# Mutating a minibinder against a Chloroflexota cyclic nucleotide-binding domain-containing protein

The target is a cyclic nucleotide-binding domain-containing protein from Chloroflexota.

Target sequence: MAASPKFRQRYGKSQVIFEEGSIGSEMYLIHSGRVLLSVRRNETEQTPLVVLNPGDFFGEMALVDDSPRSTTAAAVEDDTELIVIDRPRFLFMVRQQPEFALSLMHTLCQRLRDMDKRLSPDGASS

Starting binder: GETPEEKVDRLLREAAAARDPGLRRRLMRLALVTVMEIPADSPEEARRHVRRVTARLREIRAAQ

Modelled complex:
């Protein structure tokens, strides 16, 4: 008896995966395609933050601390496939593969450094 | 089409060839997750798949 992957979801271009402020607890890993993360600028406009590629992940904050979704996530192109990782599966993966946790932390550190650059005061290092 | 096992093997080959550390990390992460989707008739079979991928990832990292 073979275990089948049940946690794949496919999205079409511009299809919303989740909206800022909504409740959810899963994180997502991009299997193929691309995902745009954005935040609400006003009732009708979104400010794009980043386009994520295969192997990137998002939605981890809600998984980790149960907070509402901090961004809106939408597929950039047709045939965007996501791997859905709920909390039990996340914990199982971390136990089986501690390297998975380190890879996530490394990426989160990179994202934090990139955010600091966007907020960087000119000449702050001097 | 491409089975999960075939995809894991391809991702590992691409990770080994990748020169960009960011791309290499993403490919390795995809392999780590994809291995969990390989059909297995027993928990022991599933663990064998994971051990094989983990060993290959260590080899790729050691070659850096």
């Amino acid at each position: 008896m073979a275990a089948s992957p049940k946690f794949r979801q496919r999205y079409g271009k511009s299809q919303v995966i989740f909206e800022e402020g909504s409740i959810g607890s899963e994180m997502y890993l991009i299997h193929s395609g691309r995902v745009l993360l954005s935040v609400r600028r006003n009732e009708t406009e979104q400010t794009p933050l980043v386009v994520l590629n295969p192997g990137d992940f998002f939605g981890e904050m809600a998984l980790v601390d149960d907070s509402p979704r901090s961004t809106t996530a939408a597929a950039v192109e047709d045939d965007t496939e996501l791997i859905v990782i709920d909390r039990p599966r996340f914990l199982f993966m971390v136990r089986q593969q501690p390297e998975f946790a380190l890879s996530l932390m490394h990426t989160l550190c990179q994202r934090l450094r990139d955010m600091d650059k966007r907020l960087s005061p000119d000449g702050a290092s001097s | 089409g491409e089975t999960p096992e075939e995809k894991v093997d391809r991702l590992l080959r691409e990770a080994a060839a990748a020169r960009d550390p960011g791309l290499r990390r993403r490919l390795m992460r995809l392999a780590l997750v994809t291995v969990m989707e390989i059909p297995a008739d027993s928990p022991e079979e599933a663990r064998r798949h994971v051990r094989r991928v983990t060993a290959r990832l260590r080899e790729i990292r050691a070659a850096q």

All structures here are computed, and every binding outcome is a prediction drawn from those models rather than a measurement.

## 1. L32V

L32V is expected to hurt binding. Leu32, on the binder's second helix, rests against target Gln97 and Phe100 and makes a backbone hydrogen bond to Gln97. With valine, the model cannot place the binder reliably. A shorter, β-branched side chain may fill this spot poorly and suit the helix less well. The starting design remains the running best.

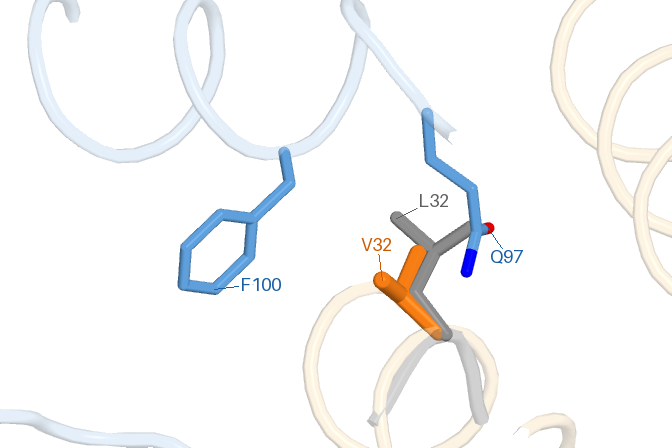
L32V beside target Gln97 and Phe100, with the old side chain in gray, the new one in orange and target residues in blue. These views use one predicted model apiece and draw its polar contacts as dashes; the description keeps to bonds found in a majority of the models.

## 2. L32H + R61E

With L32H + R61E, the binder is predicted to bind much more tightly. Its His32 keeps leucine's contacts, adds a hydrogen bond to target Gln97 and reaches Glu99. On the binder's third helix, Glu61 gives up arginine's salt bridge to target Glu99. The new hydrogen bond is a plausible source of the gain, though the two effects cannot be separated. This becomes the running best.

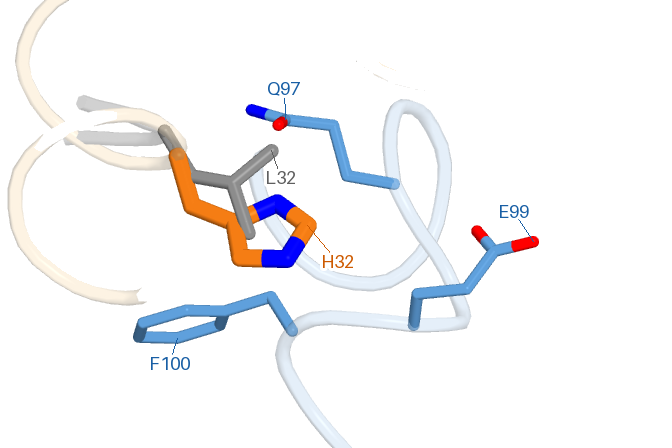
L32H with target Gln97, Glu99 and Phe100.

## 3. H32F

H32F is predicted to be very harmful. The binder's Phe32 lies against target Met93, Gln96, Gln97 and Phe100, but the hydrogen bonds to Gln97 and the contact with Glu99 disappear. Although binder Arg26 gains a salt bridge to target Asp56, the result suggests that histidine's polar ring offers something a purely hydrophobic ring cannot.

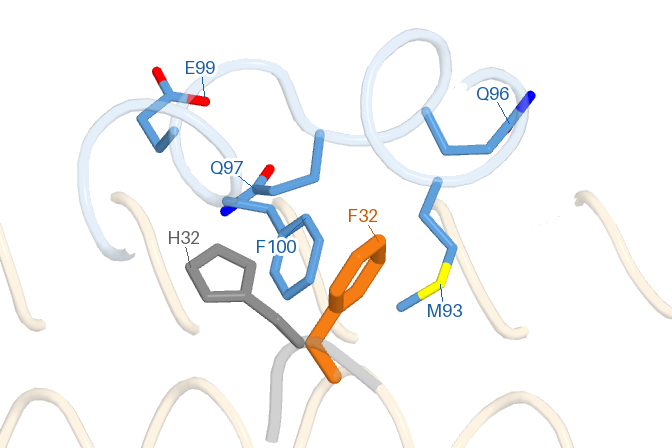
H32F among target Met93, Gln96, Gln97, Glu99 and Phe100.

## 4. R25Q + H32P

Expect R25Q + H32P to hurt badly. The mutations replace binder Arg25, which leans on target His106, and binder His32, the partner of target Gln97. No dependable bound structure emerges. Proline in the middle of a helix is the natural suspect, since it disrupts backbone hydrogen bonding, but R25Q may contribute.

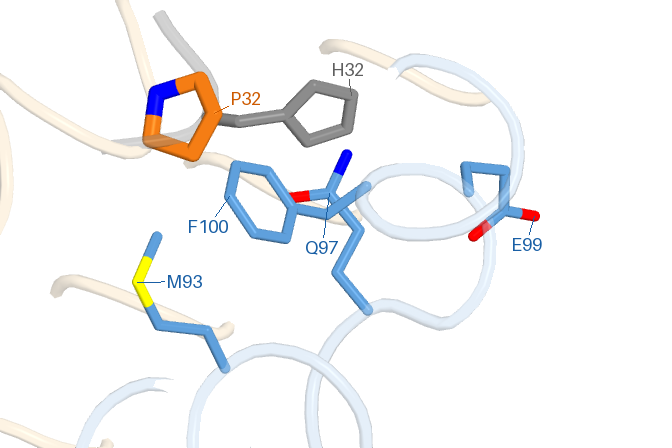
H32P near target Met93, Gln97, Glu99 and Phe100.

## 5. M36E + E37Q

The M36E + E37Q design is predicted to bind far more weakly. In the running best, Met36 on the second helix touches target Phe92 and Gln96, while neighboring Glu37 touches target Ala3 and forms a salt bridge with Arg8. The variant's placement is uncertain. Putting a charge beside a hydrophobic patch and neutralizing the salt bridge could each be costly.

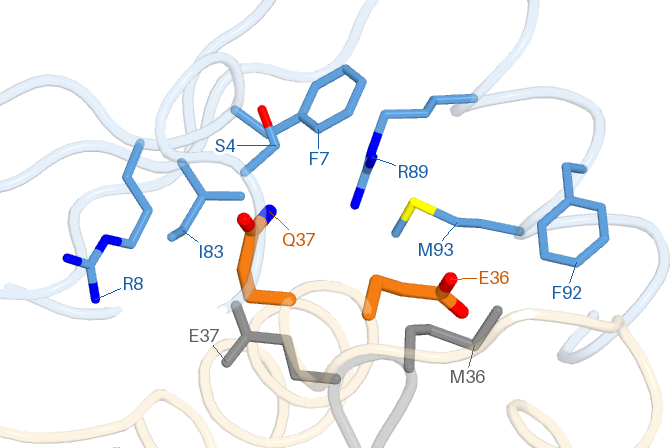
M36E + E37Q, with target residues including Arg8, Phe92 and Met93.

## 6. H32I + E37T

H32I + E37T is expected to hurt a great deal. Binder Ile32 touches target Met93 and Phe100 but has no hydrogen bond to Gln97. Binder Thr37 meets target Phe7 and abandons the Arg8 salt bridge. Both polar anchors vanish together, so the blame cannot be assigned to one.

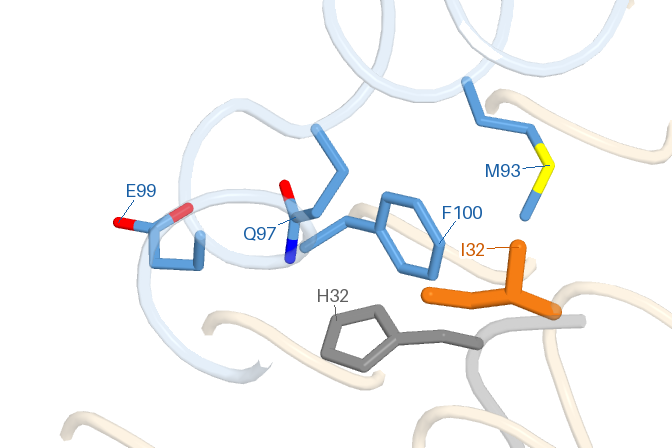
H32I with target Met93, Gln97, Glu99 and Phe100.

## 7. E37I + R47N

Much weaker binding is predicted for E37I + R47N, and the model finds no trustworthy arrangement of the complex. Arg47, on the binder's third helix, only grazes target Gln96 in the running best. Losing the charge that pairs binder Glu37 with target Arg8 therefore seems the likelier cause, though this design does not isolate it.

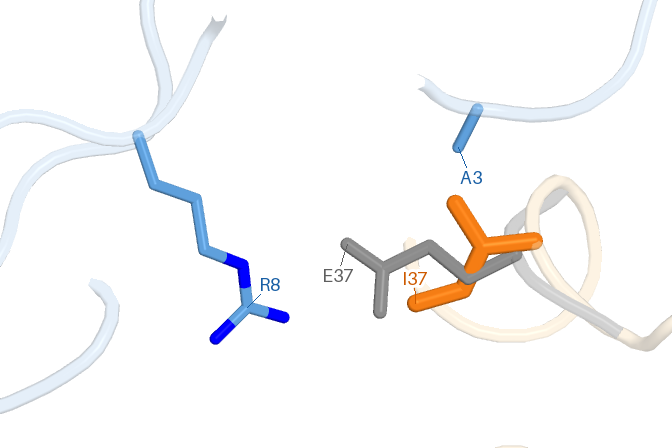
E37I laid onto the earlier design's pose, near target Ala3 and Arg8.

## 8. R29I + E37D

R29I + E37D is predicted to be harmless but no help. Arg29, on the binder's second helix, hydrogen bonds to target Gly55, Ser103 and Thr107 and lies along Leu29, Phe57 and Phe100. Isoleucine drops those bonds and settles against target Leu29, Ser103 and Leu104, where hydrophobic contact may compensate. Binder Asp37 retains the salt bridge to target Arg8. Neither mutation is kept.

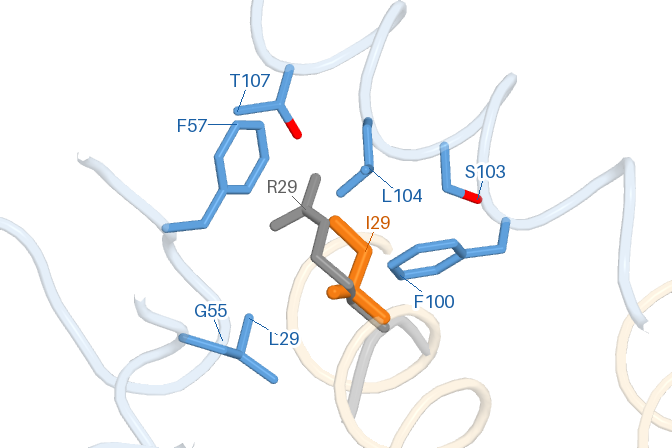
R29I with target Leu29, Gly55, Phe57, Phe100, Ser103, Leu104 and Thr107.

## 9. R47Q + R58K

R47Q + R58K leaves predicted binding about where it was. Binder Gln47 brushes target Gln96 as lightly as arginine does. Farther along the third helix, Lys58 reduces arginine's salt bridge with target Glu99 to a marginal contact, which hints that this pairing contributes little. The running best stands.

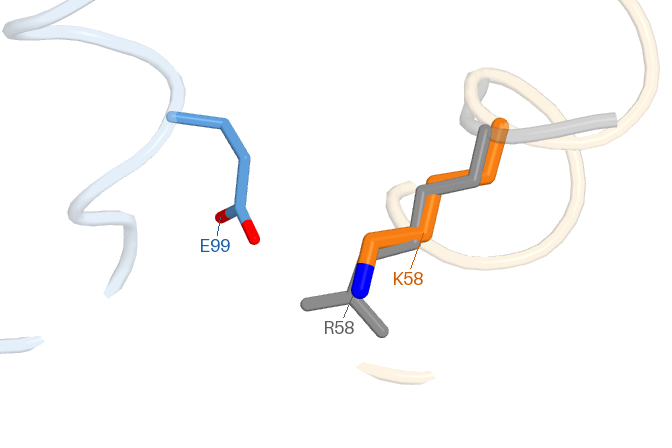
R58K beside target Glu99.

## 10. K7T + V33L

K7T + V33L is expected to hurt. On the binder's first helix, Thr7 loses lysine's hydrogen bond and contact with target His31. On the second, Val33 sits among target Leu29, Ile83, Met93 and Phe100, whereas leucine reaches Ile85 and loses Phe100. The lost bond, a poorer fit in that hydrophobic patch, or both could be responsible.

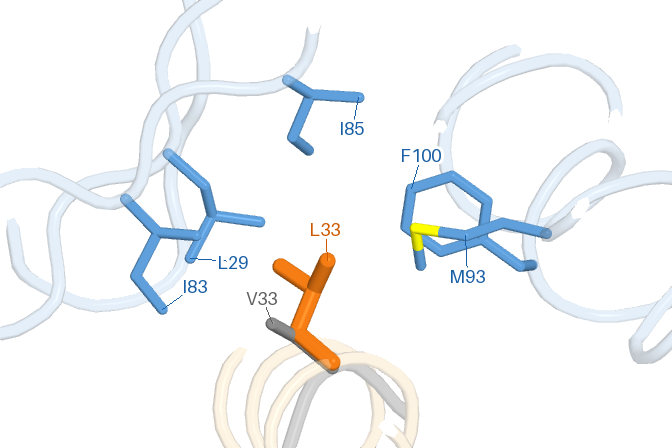
V33L among target Leu29, Ile83, Ile85, Met93 and Phe100.

## 11. R29M + M36F

The R29M + M36F design is predicted to bind more tightly. Binder Met29 sheds arginine's hydrogen bonds but keeps its contacts with target Leu29, Phe57 and Phe100, and also lies against Ser103 and Leu104. Binder Phe36 adds target Met93 to the existing Phe92 and Gln96 contacts, and binder Thr54 gains a hydrogen bond to target Gln97.

Both mutations plausibly improve coverage of hydrophobic surface, so neither can take sole credit. The pair goes into the running best.

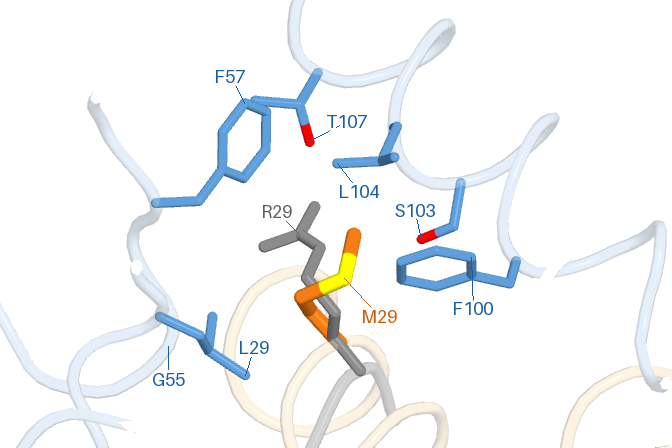
R29M with target Leu29, Gly55, Phe57, Phe100, Ser103, Leu104 and Thr107.

## 12. P4R

P4R is predicted to be helpful. Pro4, early in the binder's first helix, has no lasting contact with the target, and arginine brings a positive charge near target Arg8, which would ordinarily repel. Elsewhere, binder Leu30 gains contact with target His31 and binder Val50 with target Gln96, while Thr54 loses its new hydrogen bond. These contacts do not clearly explain the gain. This design is now the running best.

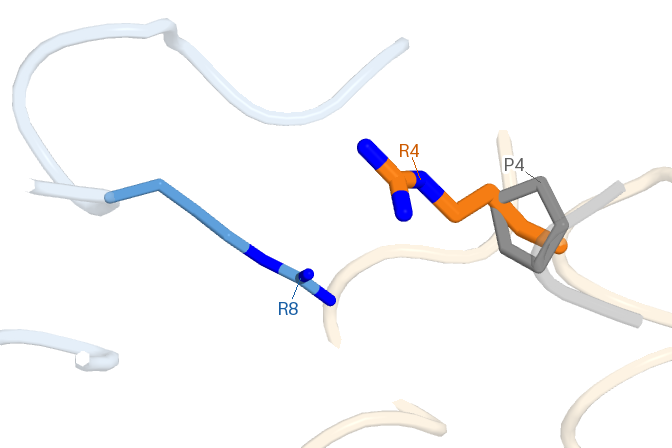
P4R near target Arg8.

## 13. F36W + A40E

F36W + A40E is expected to hurt severely. Binder Trp36 keeps phenylalanine's partners, reaches target Phe7 and hydrogen bonds to Gln97, but binder His32 loses its backbone bond to that same glutamine. In the loop after the second helix, Glu40 loses alanine's backbone hydrogen bond with target Met1. The larger ring may displace the helix, or the loop mutation may be at fault.

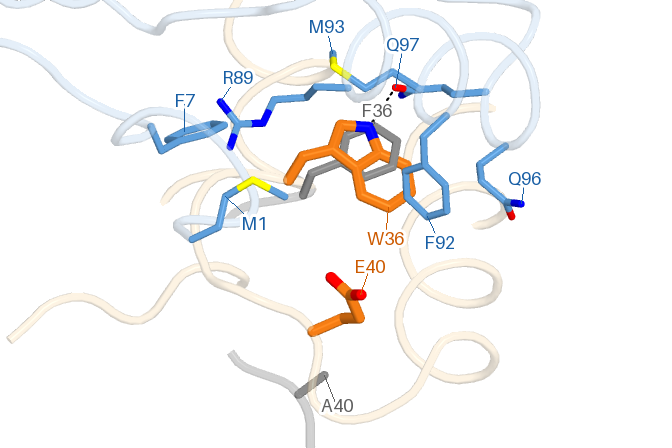
F36W + A40E, with target residues including Met1, Phe7, Phe92, Met93 and Gln97.

## 14. I38L + R58E

Little change in binding is predicted for I38L + R58E. Binder loop position 38 makes no persistent target contact with either side chain. Binder Glu58 replaces the salt bridge to target Glu99 with a like-charge neighbor, further suggesting that this bridge is dispensable. Neither mutation is carried forward.

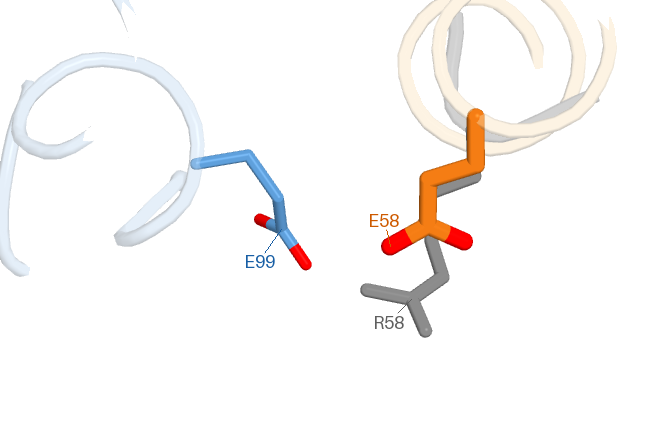
R58E beside target Glu99.

## 15. F36H

With F36H, the binder is predicted to bind more weakly. Its His36 still touches target Met93 and gains a hydrogen bond to Gln97, but loses Phe92 and Gln96. As with tryptophan here, binder His32 loses its backbone bond to target Gln97. A new bond from position 36 apparently does not make up for the disturbed contacts.

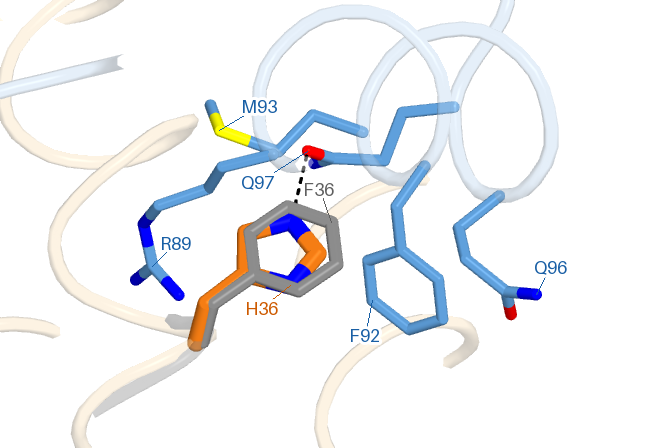
F36H with target Arg89, Phe92, Met93, Gln96 and Gln97.

## 16. E37W

E37W is predicted to be harmful. Binder Trp37 lies against target Ala3, Arg8 and Ile83 but cannot form glutamate's salt bridge. As a lone mutation, it is the clearest sign that charge matters more than bulk here.

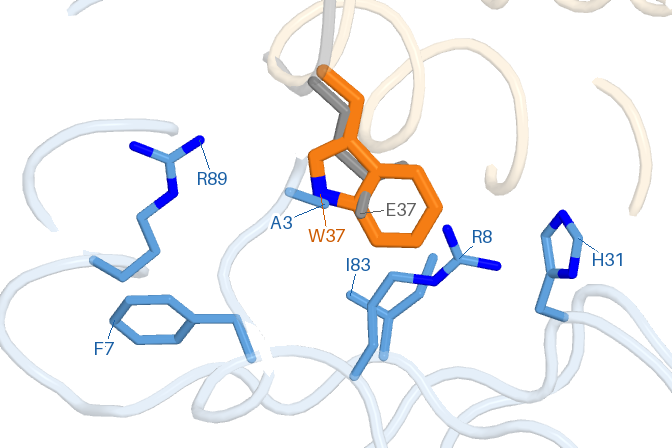
E37W, with target residues including Ala3, Arg8 and Ile83.

## 17. E37D

E37D is expected to make no real difference. Binder Asp37 loses contact with target Ala3, keeps the Arg8 salt bridge and adds one to Arg89. Either acid seems to serve, and the running best keeps glutamate.

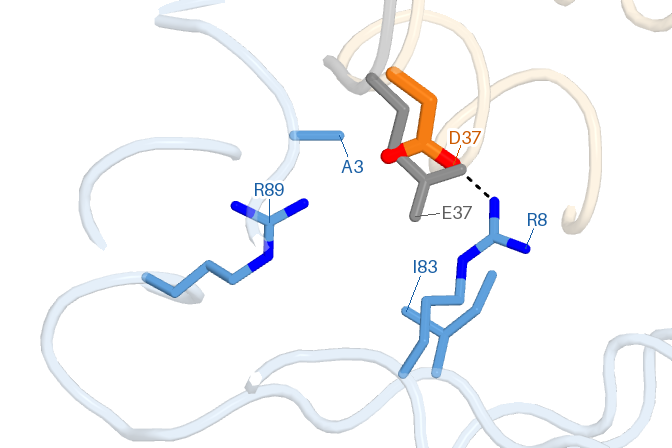
E37D with target Ala3, Arg8, Ile83 and Arg89.

## What this target wants from a binder

The best overall is design 12, which carries P4R + R29M + L32H + M36F + R61E. It is predicted to bind much more tightly than the starting design, with a confidently modeled interface.

Final binder: GETREEKVDRLLREAAAARDPGLRRRLMMLAHVTVFEIPADSPEEARRHVRRVTARLREIEAAQ

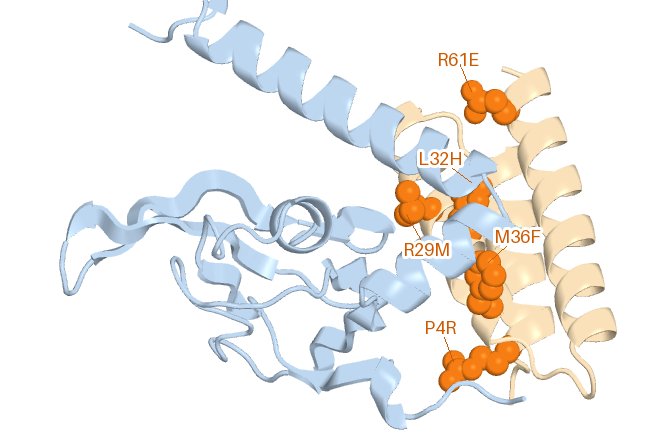
The whole final complex, with the target in pale blue, the binder in pale orange and side chains that differ from the start as orange spheres.

The binder's second helix carries most of the interface. The predictions favor histidine at binder position 32, hydrogen bonding to target Gln97 beside Phe100, and an acid at 37, facing target Arg8. Around these they favor well-fitted hydrophobic side chains: Met29 against target Leu29, Phe57, Phe100 and Leu104, Val33 against target Ile83 and Met93, and Phe36 against target Phe92 and Met93. The support for Met29 and Val33 comes only from paired mutations.

Away from that helix, the predictions favor binder Arg4 over proline, for unclear reasons, and seem indifferent to the charge at 58. They argue against replacing His32 with a nonpolar residue, removing the negative charge at 37, or putting a polar or charged side chain at 36. Tryptophan at 36 and the loss of binder Lys7 or Ala40 also deserve caution, although none was tried alone.